Reading a nanobody interface on a bacterial plasmid stabilization protein

The target is a plasmid stabilization protein from bacteria, or possibly one domain of it. Every structure and every change in binding described here is a computed prediction, not a measurement.

The target sequence: MYKILIKKSAEKDIDGINEPYLSAIINDIESLKENPRNINVKKLVNKSNEYRLRVGDYRVLFFIEEEEKVIKISRVIHRKDAYK

The binder is a nanobody, and this is its starting sequence: DVQLVESGGGLVNPGGSLRLSCAASGRTVSDLNMGWFRQAPGKEREFVVAIRRTGKTLDAVSLEGRFTISRDNAKNTVYLQINSLRPEDTAVYYCASNDPKYLRNLLAVSSYDYWGQGTLVTVSS

Residues are numbered sequentially along each chain. In the starting model, two binder loops do the work. CDR2 lies against acidic residues on the target's helices: R52 forms a salt bridge with D15 and its side chain hydrogen-bonds to the backbone of I14, R53 forms a salt bridge with E11 while sitting close to the like-charged K8, T54 hydrogen-bonds to D15, and K56 reaches the D15 backbone. CDR3 lies along a strand and a greasy patch: K101 pairs backbone to backbone with I6, Y102 rests on K3 and L5, and L103 sits among I6, I26 and I29.

Each trial below alters the template, meaning the best design so far.

1. Would R52K, in CDR2, help or hurt the interaction with the target? Hurt, and by a large margin, according to the prediction. In the template, R52 bridges to D15 and touches I14. With K52 the model finds no placement it can trust, so the new contacts can't be read. Lysine keeps the positive charge, so charge alone is probably not enough here; arginine's larger head group may matter. The template is unchanged.

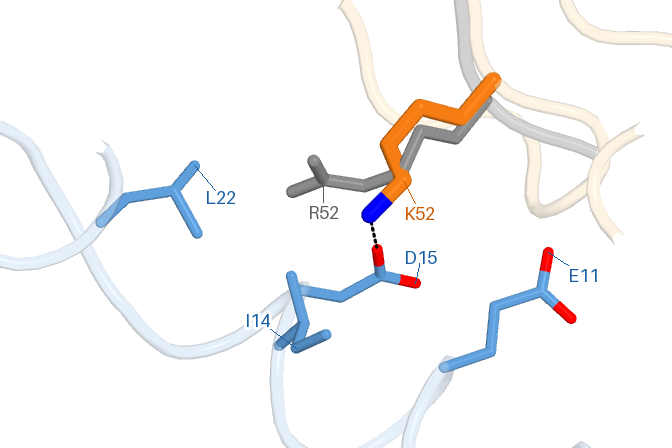
R52K in CDR2, with target residues E11, I14, D15 and L22. In every panel, a dashed line is a polar contact in that particular model; the description keeps to bonds found in a majority of the models.

2. Does the double replacement R53T and R104V leave the binding affinity of the binder intact? No, predicted affinity drops steeply. R53 forms a salt bridge with the target's E11, which threonine, being uncharged, cannot do. R104, in CDR3, only grazes I26. The variant has no dependable modelled pose, and the trial can't say which replacement does the damage. The template stays.

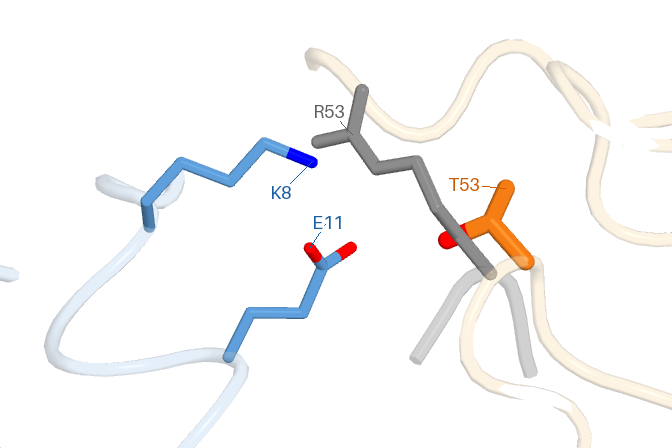
R53T in CDR2, with target residues K8 and E11.

3. Good or bad for binding: R53F together with K101D? Bad, with a large predicted loss. Phenylalanine also gives up the charge that pairs with E11, while K101D reverses the charge at a CDR3 position whose backbone pairs with I6. Again the model offers no reliable pose, and the two effects remain tangled. The template is kept.

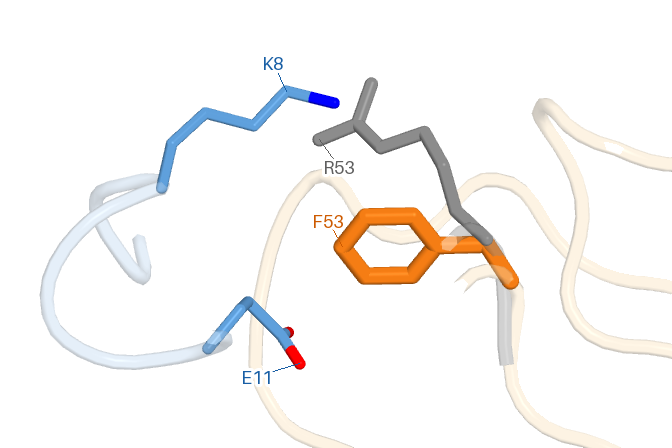
R53F in CDR2, with target residues K8 and E11.

4. Is the L103F variant predicted to strengthen or weaken binding to the target? Neither; predicted binding stays about the same. L103 sits in CDR3 against I6, I26 and I29. The larger F103 also reaches I4 and E30, and its backbone hydrogen-bonds to that of I4. The contacts don't explain why this richer set brings no predicted gain. L103 remains in the template.

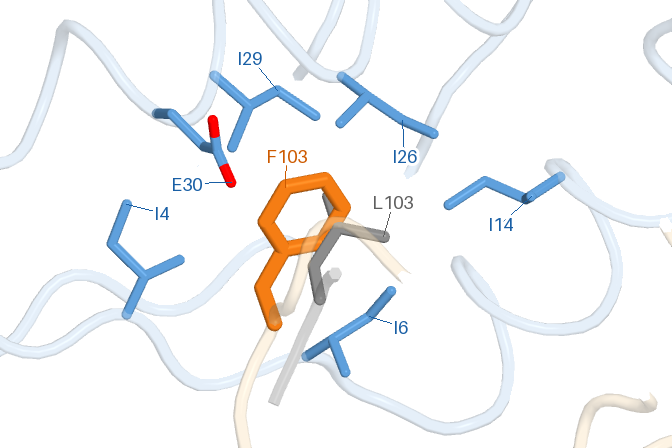
L103F in CDR3, with target residues I4, I6, I14, I26, I29 and E30.

5. What is the net effect on binding when the template is altered to give the T54R, L103F variant? A net gain in predicted binding. R54 swaps a hydrogen bond to D15 for a salt bridge and still touches E11, though it also sits near the like-charged K12. F103 now reaches I14 too, and K56 gains hydrogen bonds to N18 and the I17 backbone. Since L103F alone made little difference, T54R appears to tip the balance in this pairing, plausibly through its charge. Both replacements enter the template.

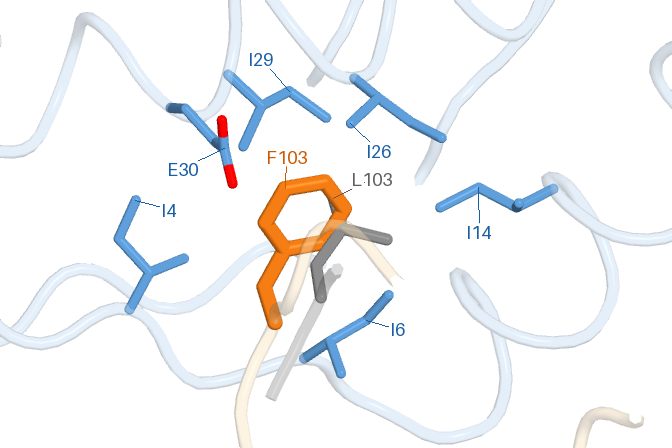
L103F in CDR3, as part of the T54R, L103F variant, with target residues I4, I6, I14, I26, I29 and E30.

6. If we introduced F103V, should we expect the binder to improve? No, expect a decline. V103 still touches I6, I26 and I29, but loses I4, I14 and E30, along with the backbone hydrogen bond to I4. Nearby, Y102 lets go of K3. Valine is oily but small, so it probably fills too little of this patch. F103 stays in the template.

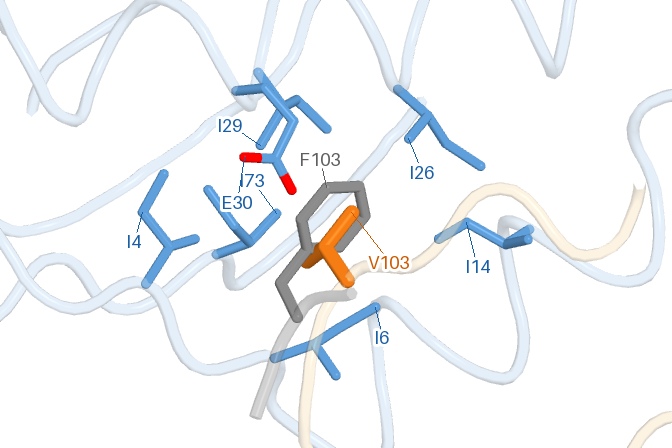
F103V in CDR3, with target residues I4, I6, I14, I26, I29, E30 and I73.

7. Would A108K, late in CDR3, help or hurt the interaction with the target? Help, the prediction says. A108 has no steady contact with the target, whereas K108 forms a salt bridge with E30. F103 gives up its own contact with E30 in the process. Pairing opposite charges is the likely source of the gain. K108 joins the template.

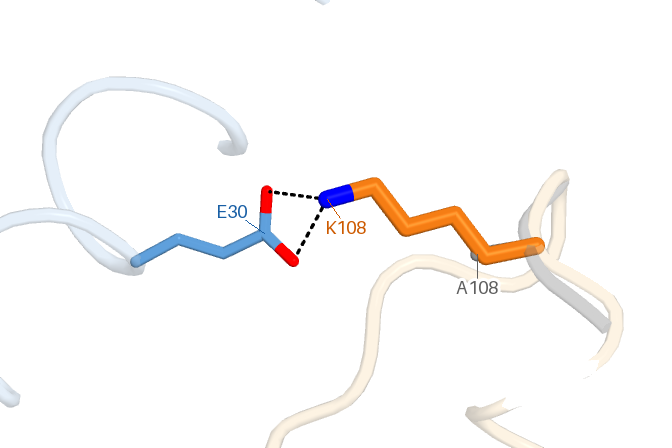
A108K in CDR3, with target residue E30.

8. Does L107R leave the binding affinity of the binder intact? Yes, predicted affinity is about the same. L107, next door in CDR3, has no steady contact, and R107 forms a salt bridge with the target's E19. On paper that resembles the previous trial, and the contacts don't show why it adds nothing here. The template keeps L107.

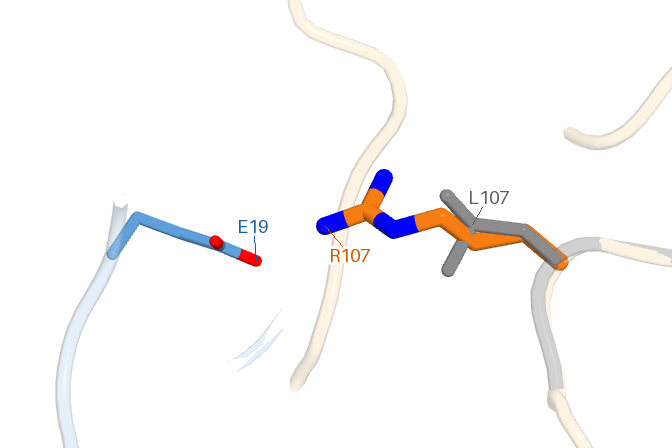
L107R in CDR3, with target residue E19.

9. Good or bad for binding: R54L together with F103W? Bad, by a large predicted margin. L54 still touches E11, K12 and D15 but has no charge to pair with D15, and K56 loses its hydrogen bond to the D15 backbone. W103 keeps every listed contact of F103. The lost salt bridge is a reasonable suspect, but the trial doesn't separate the two replacements. Neither is adopted.

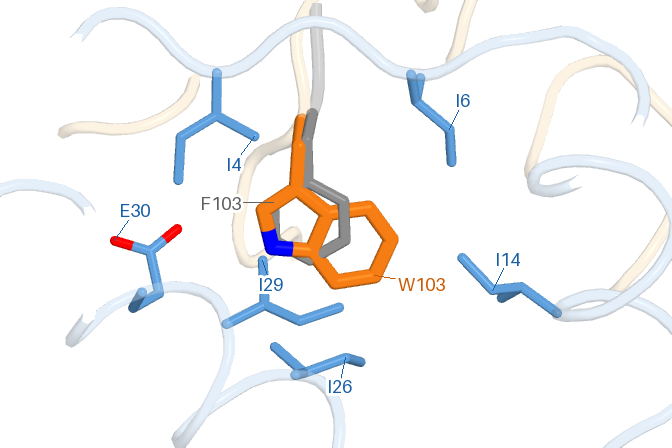
F103W in CDR3, as part of the R54L, F103W variant, with target residues I4, I6, I14, I26, I29 and E30.

10. Is the Y102L variant predicted to strengthen or weaken binding to the target? Predicted to weaken it. Y102 lies in CDR3 against K3 and L5; L102 keeps K3 and loses L5. Leucine is oily but smaller and has no aromatic ring, which may be why it makes a poorer substitute in this template. Y102 stays.

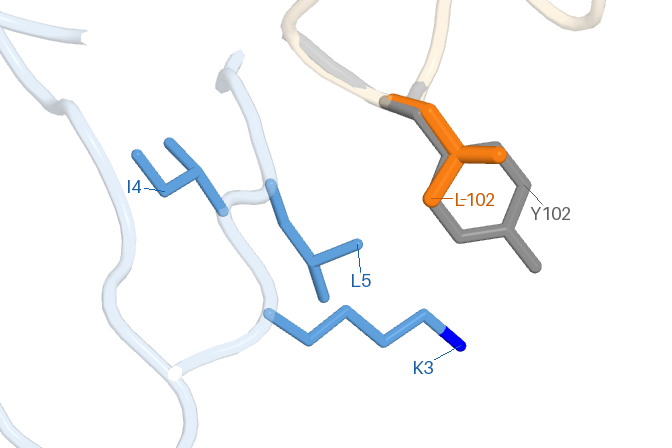
Y102L in CDR3, with target residues K3, I4 and L5.

11. What is the net effect on binding when the template is altered to give the N105Y variant? A large net loss in predicted binding. N105, in CDR3, touches I26 and E30; Y105 keeps only I26. The losses spread: K108 drops its salt bridge with E30, and K56 its hydrogen bond to the I17 backbone. Tyrosine's bulk probably disturbs its neighbors. N105 remains in the template.

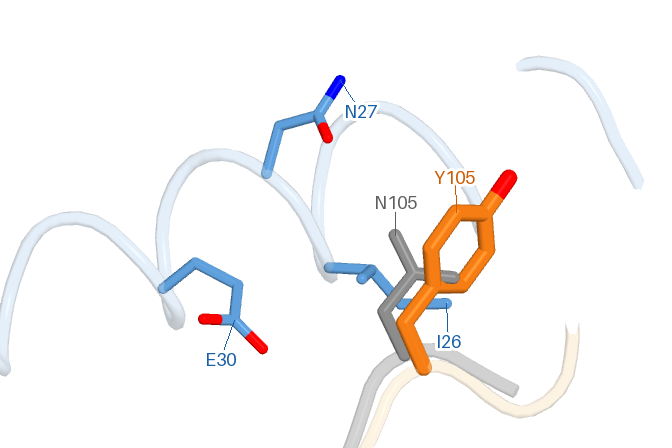
N105Y in CDR3, with target residues I26, N27 and E30.

12. If we introduced P100V and F103H, should we expect the binder to improve? No, expect a steep decline. P100 only brushes I6 and E11, while F103 is buried in contacts with I4, I6, I14, I26 and I29. Histidine is more polar than phenylalanine, a doubtful match for so many isoleucines. With no trustworthy pose for the variant, though, neither replacement can be singled out. The template holds.

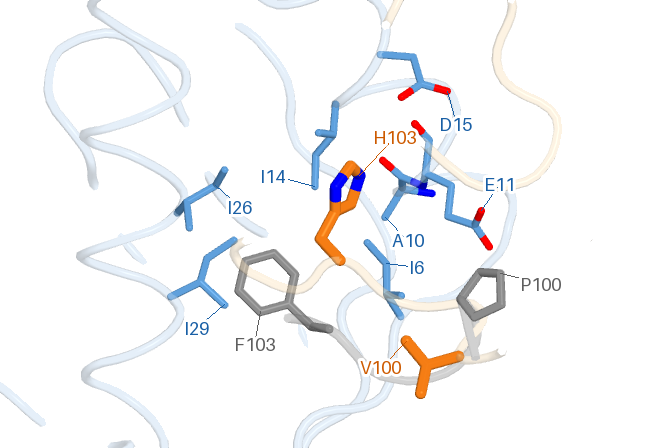
F103H and P100V in CDR3, laid onto the earlier design's pose, with target residues I6, A10, E11, I14, D15, I26 and I29.

13. Would L58F, in CDR2, combined with F103L help or hurt the interaction with the target? Hurt, with a large predicted loss. F58 gains contact with L22, and N105 picks up a hydrogen bond to S23 while losing I26. L103 gives up I4 and I14, as well as the backbone hydrogen bond to I4. The smaller side chain at 103 may contribute, but the pair is not untangled. The template keeps L58 and F103.

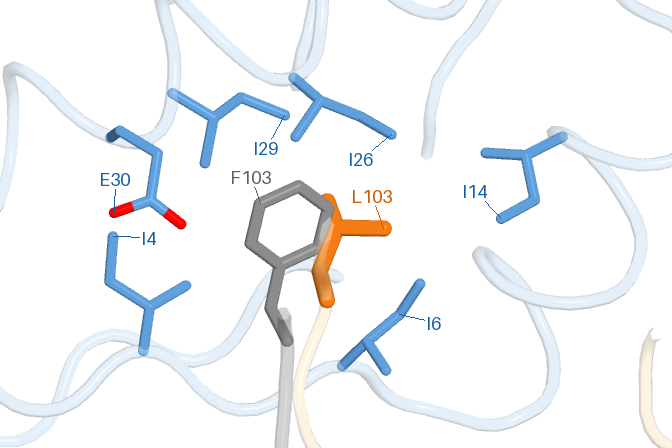
F103L in CDR3, as part of the L58F, F103L variant, with target residues I4, I6, I14, I26, I29 and E30.

14. Does Y102M leave the binding affinity of the binder intact? No, predicted affinity drops. M102 touches the same two target residues as Y102, K3 and L5, so the contact list doesn't account for the loss. Methionine is flexible and lacks the aromatic ring, which may be the difference in this template. Y102 stays once more.

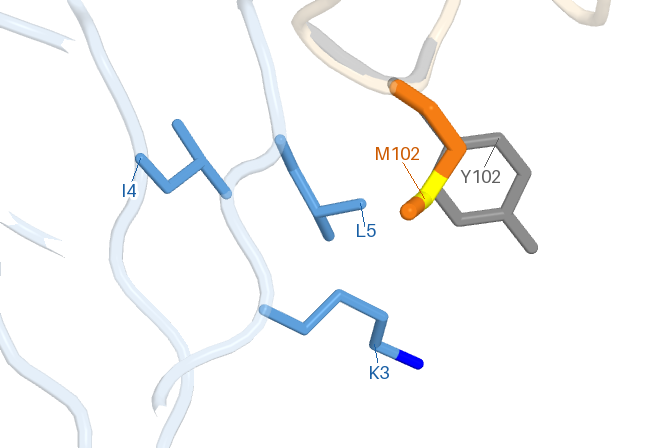
Y102M in CDR3, with target residues K3, I4 and L5.

15. Good or bad for binding: N98L together with Y102L? Good; the prediction improves. Yet L102 only grazes K3, I4, L5 and I6, and neither N98 nor L98 has a steady target contact. R53 does gain contact with K8. Y102L alone was predicted to weaken binding, so N98L makes the difference once L102 is present, perhaps indirectly through the shape of the loop. The contacts don't settle it. Both replacements enter the template.

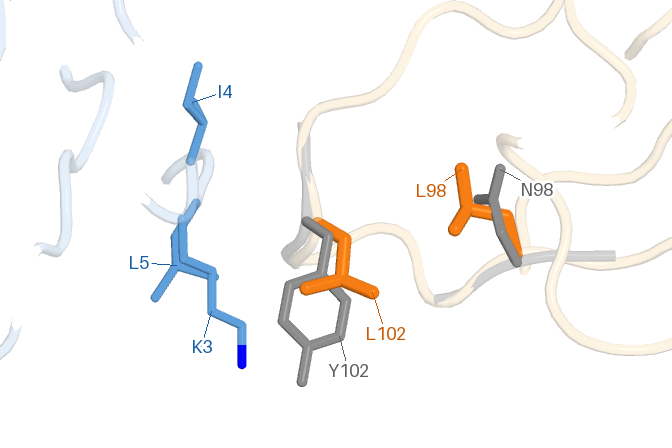
Y102L and N98L in CDR3, with target residues K3, I4 and L5.

16. Is the L102T variant predicted to strengthen or weaken binding to the target? Predicted to weaken it, and greatly. T102 retains only light contact with I4 and L5, and R53 moves away from K8. Threonine is smaller and more polar than leucine, which probably suits this oily stretch less well. L102 remains in the template.

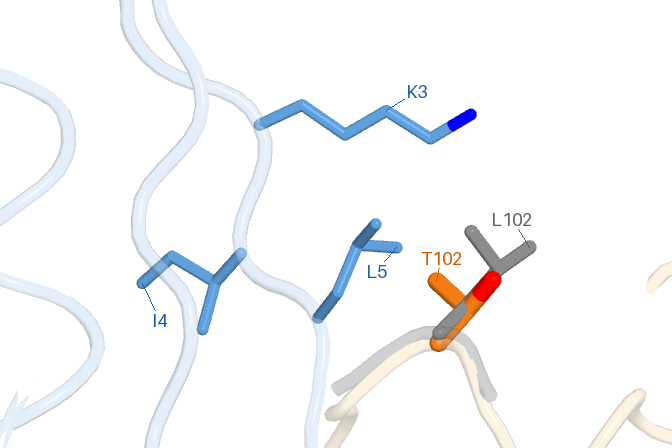
L102T in CDR3, with target residues K3, I4 and L5.

17. What is the net effect on binding when the template is altered to give the R54Y, F103S variant? A large net loss in predicted binding. Tyrosine cannot supply R54's salt bridge to D15, and serine is too small and polar to stand in for F103 among the isoleucines. Either could plausibly hurt, but the model gives no reliable pose and the trial doesn't divide the blame. The template is unchanged.

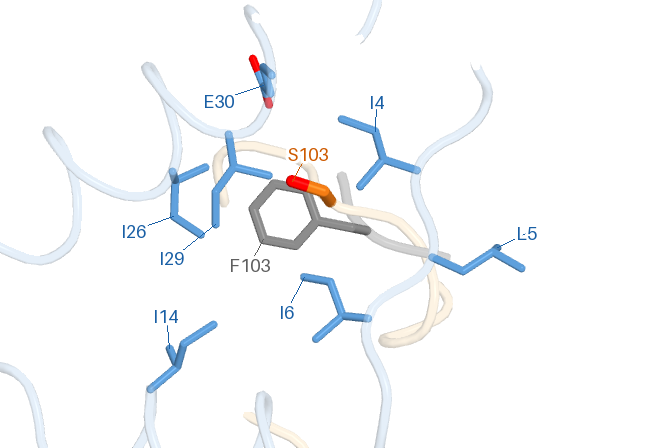
F103S in CDR3, as part of the R54Y, F103S variant, with target residues I4, L5, I6, I14, I26, I29 and E30.

The best design overall is therefore the template from trial 15, carrying T54R, N98L, Y102L, L103F and A108K. Its predicted binding is far better than the starting design's: DVQLVESGGGLVNPGGSLRLSCAASGRTVSDLNMGWFRQAPGKEREFVVAIRRRGKTLDAVSLEGRFTISRDNAKNTVYLQINSLRPEDTAVYYCASLDPKLFRNLLKVSSYDYWGQGTLVTVSS

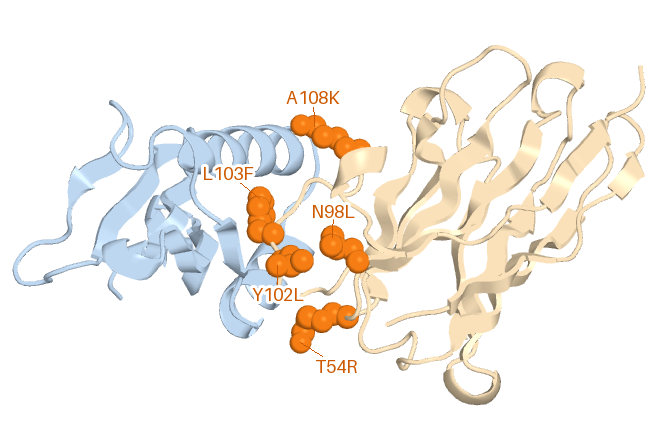
The whole final complex, target in pale blue and binder in pale orange, with side chains that differ from the start as orange spheres.

What this target wants from a binder

The predictions favor a positively charged CDR2 facing the acidic helix residues E11 and D15. Position 52 wants arginine specifically, since lysine fails alone. Position 53 also seems to want arginine, and 54 gains from it, though the losing replacements at both were only tried alongside others. K56 contributes side-chain hydrogen bonds to the target's backbone and was never replaced.

In CDR3, position 103 favors a large, oily side chain among I4, I6, I14, I26 and I29. Phenylalanine serves best so far; valine alone is worse, while leucine was about even with it in the starting design. Tryptophan, histidine and serine appeared only in combinations, so their verdicts are less certain. Position 102 depends on its surroundings: leucine is favored with L98 but not with N98, and threonine is a poor choice even with L98. Position 105 favors the compact asparagine over tyrosine, and 108 favors lysine, facing E30.

What to avoid is losing charge opposite E11 and D15, putting small or polar groups in the isoleucine patch, and crowding position 105. Nor should contacts simply be counted: R107 gained a salt bridge with no predicted benefit, while L98 helped without touching the target.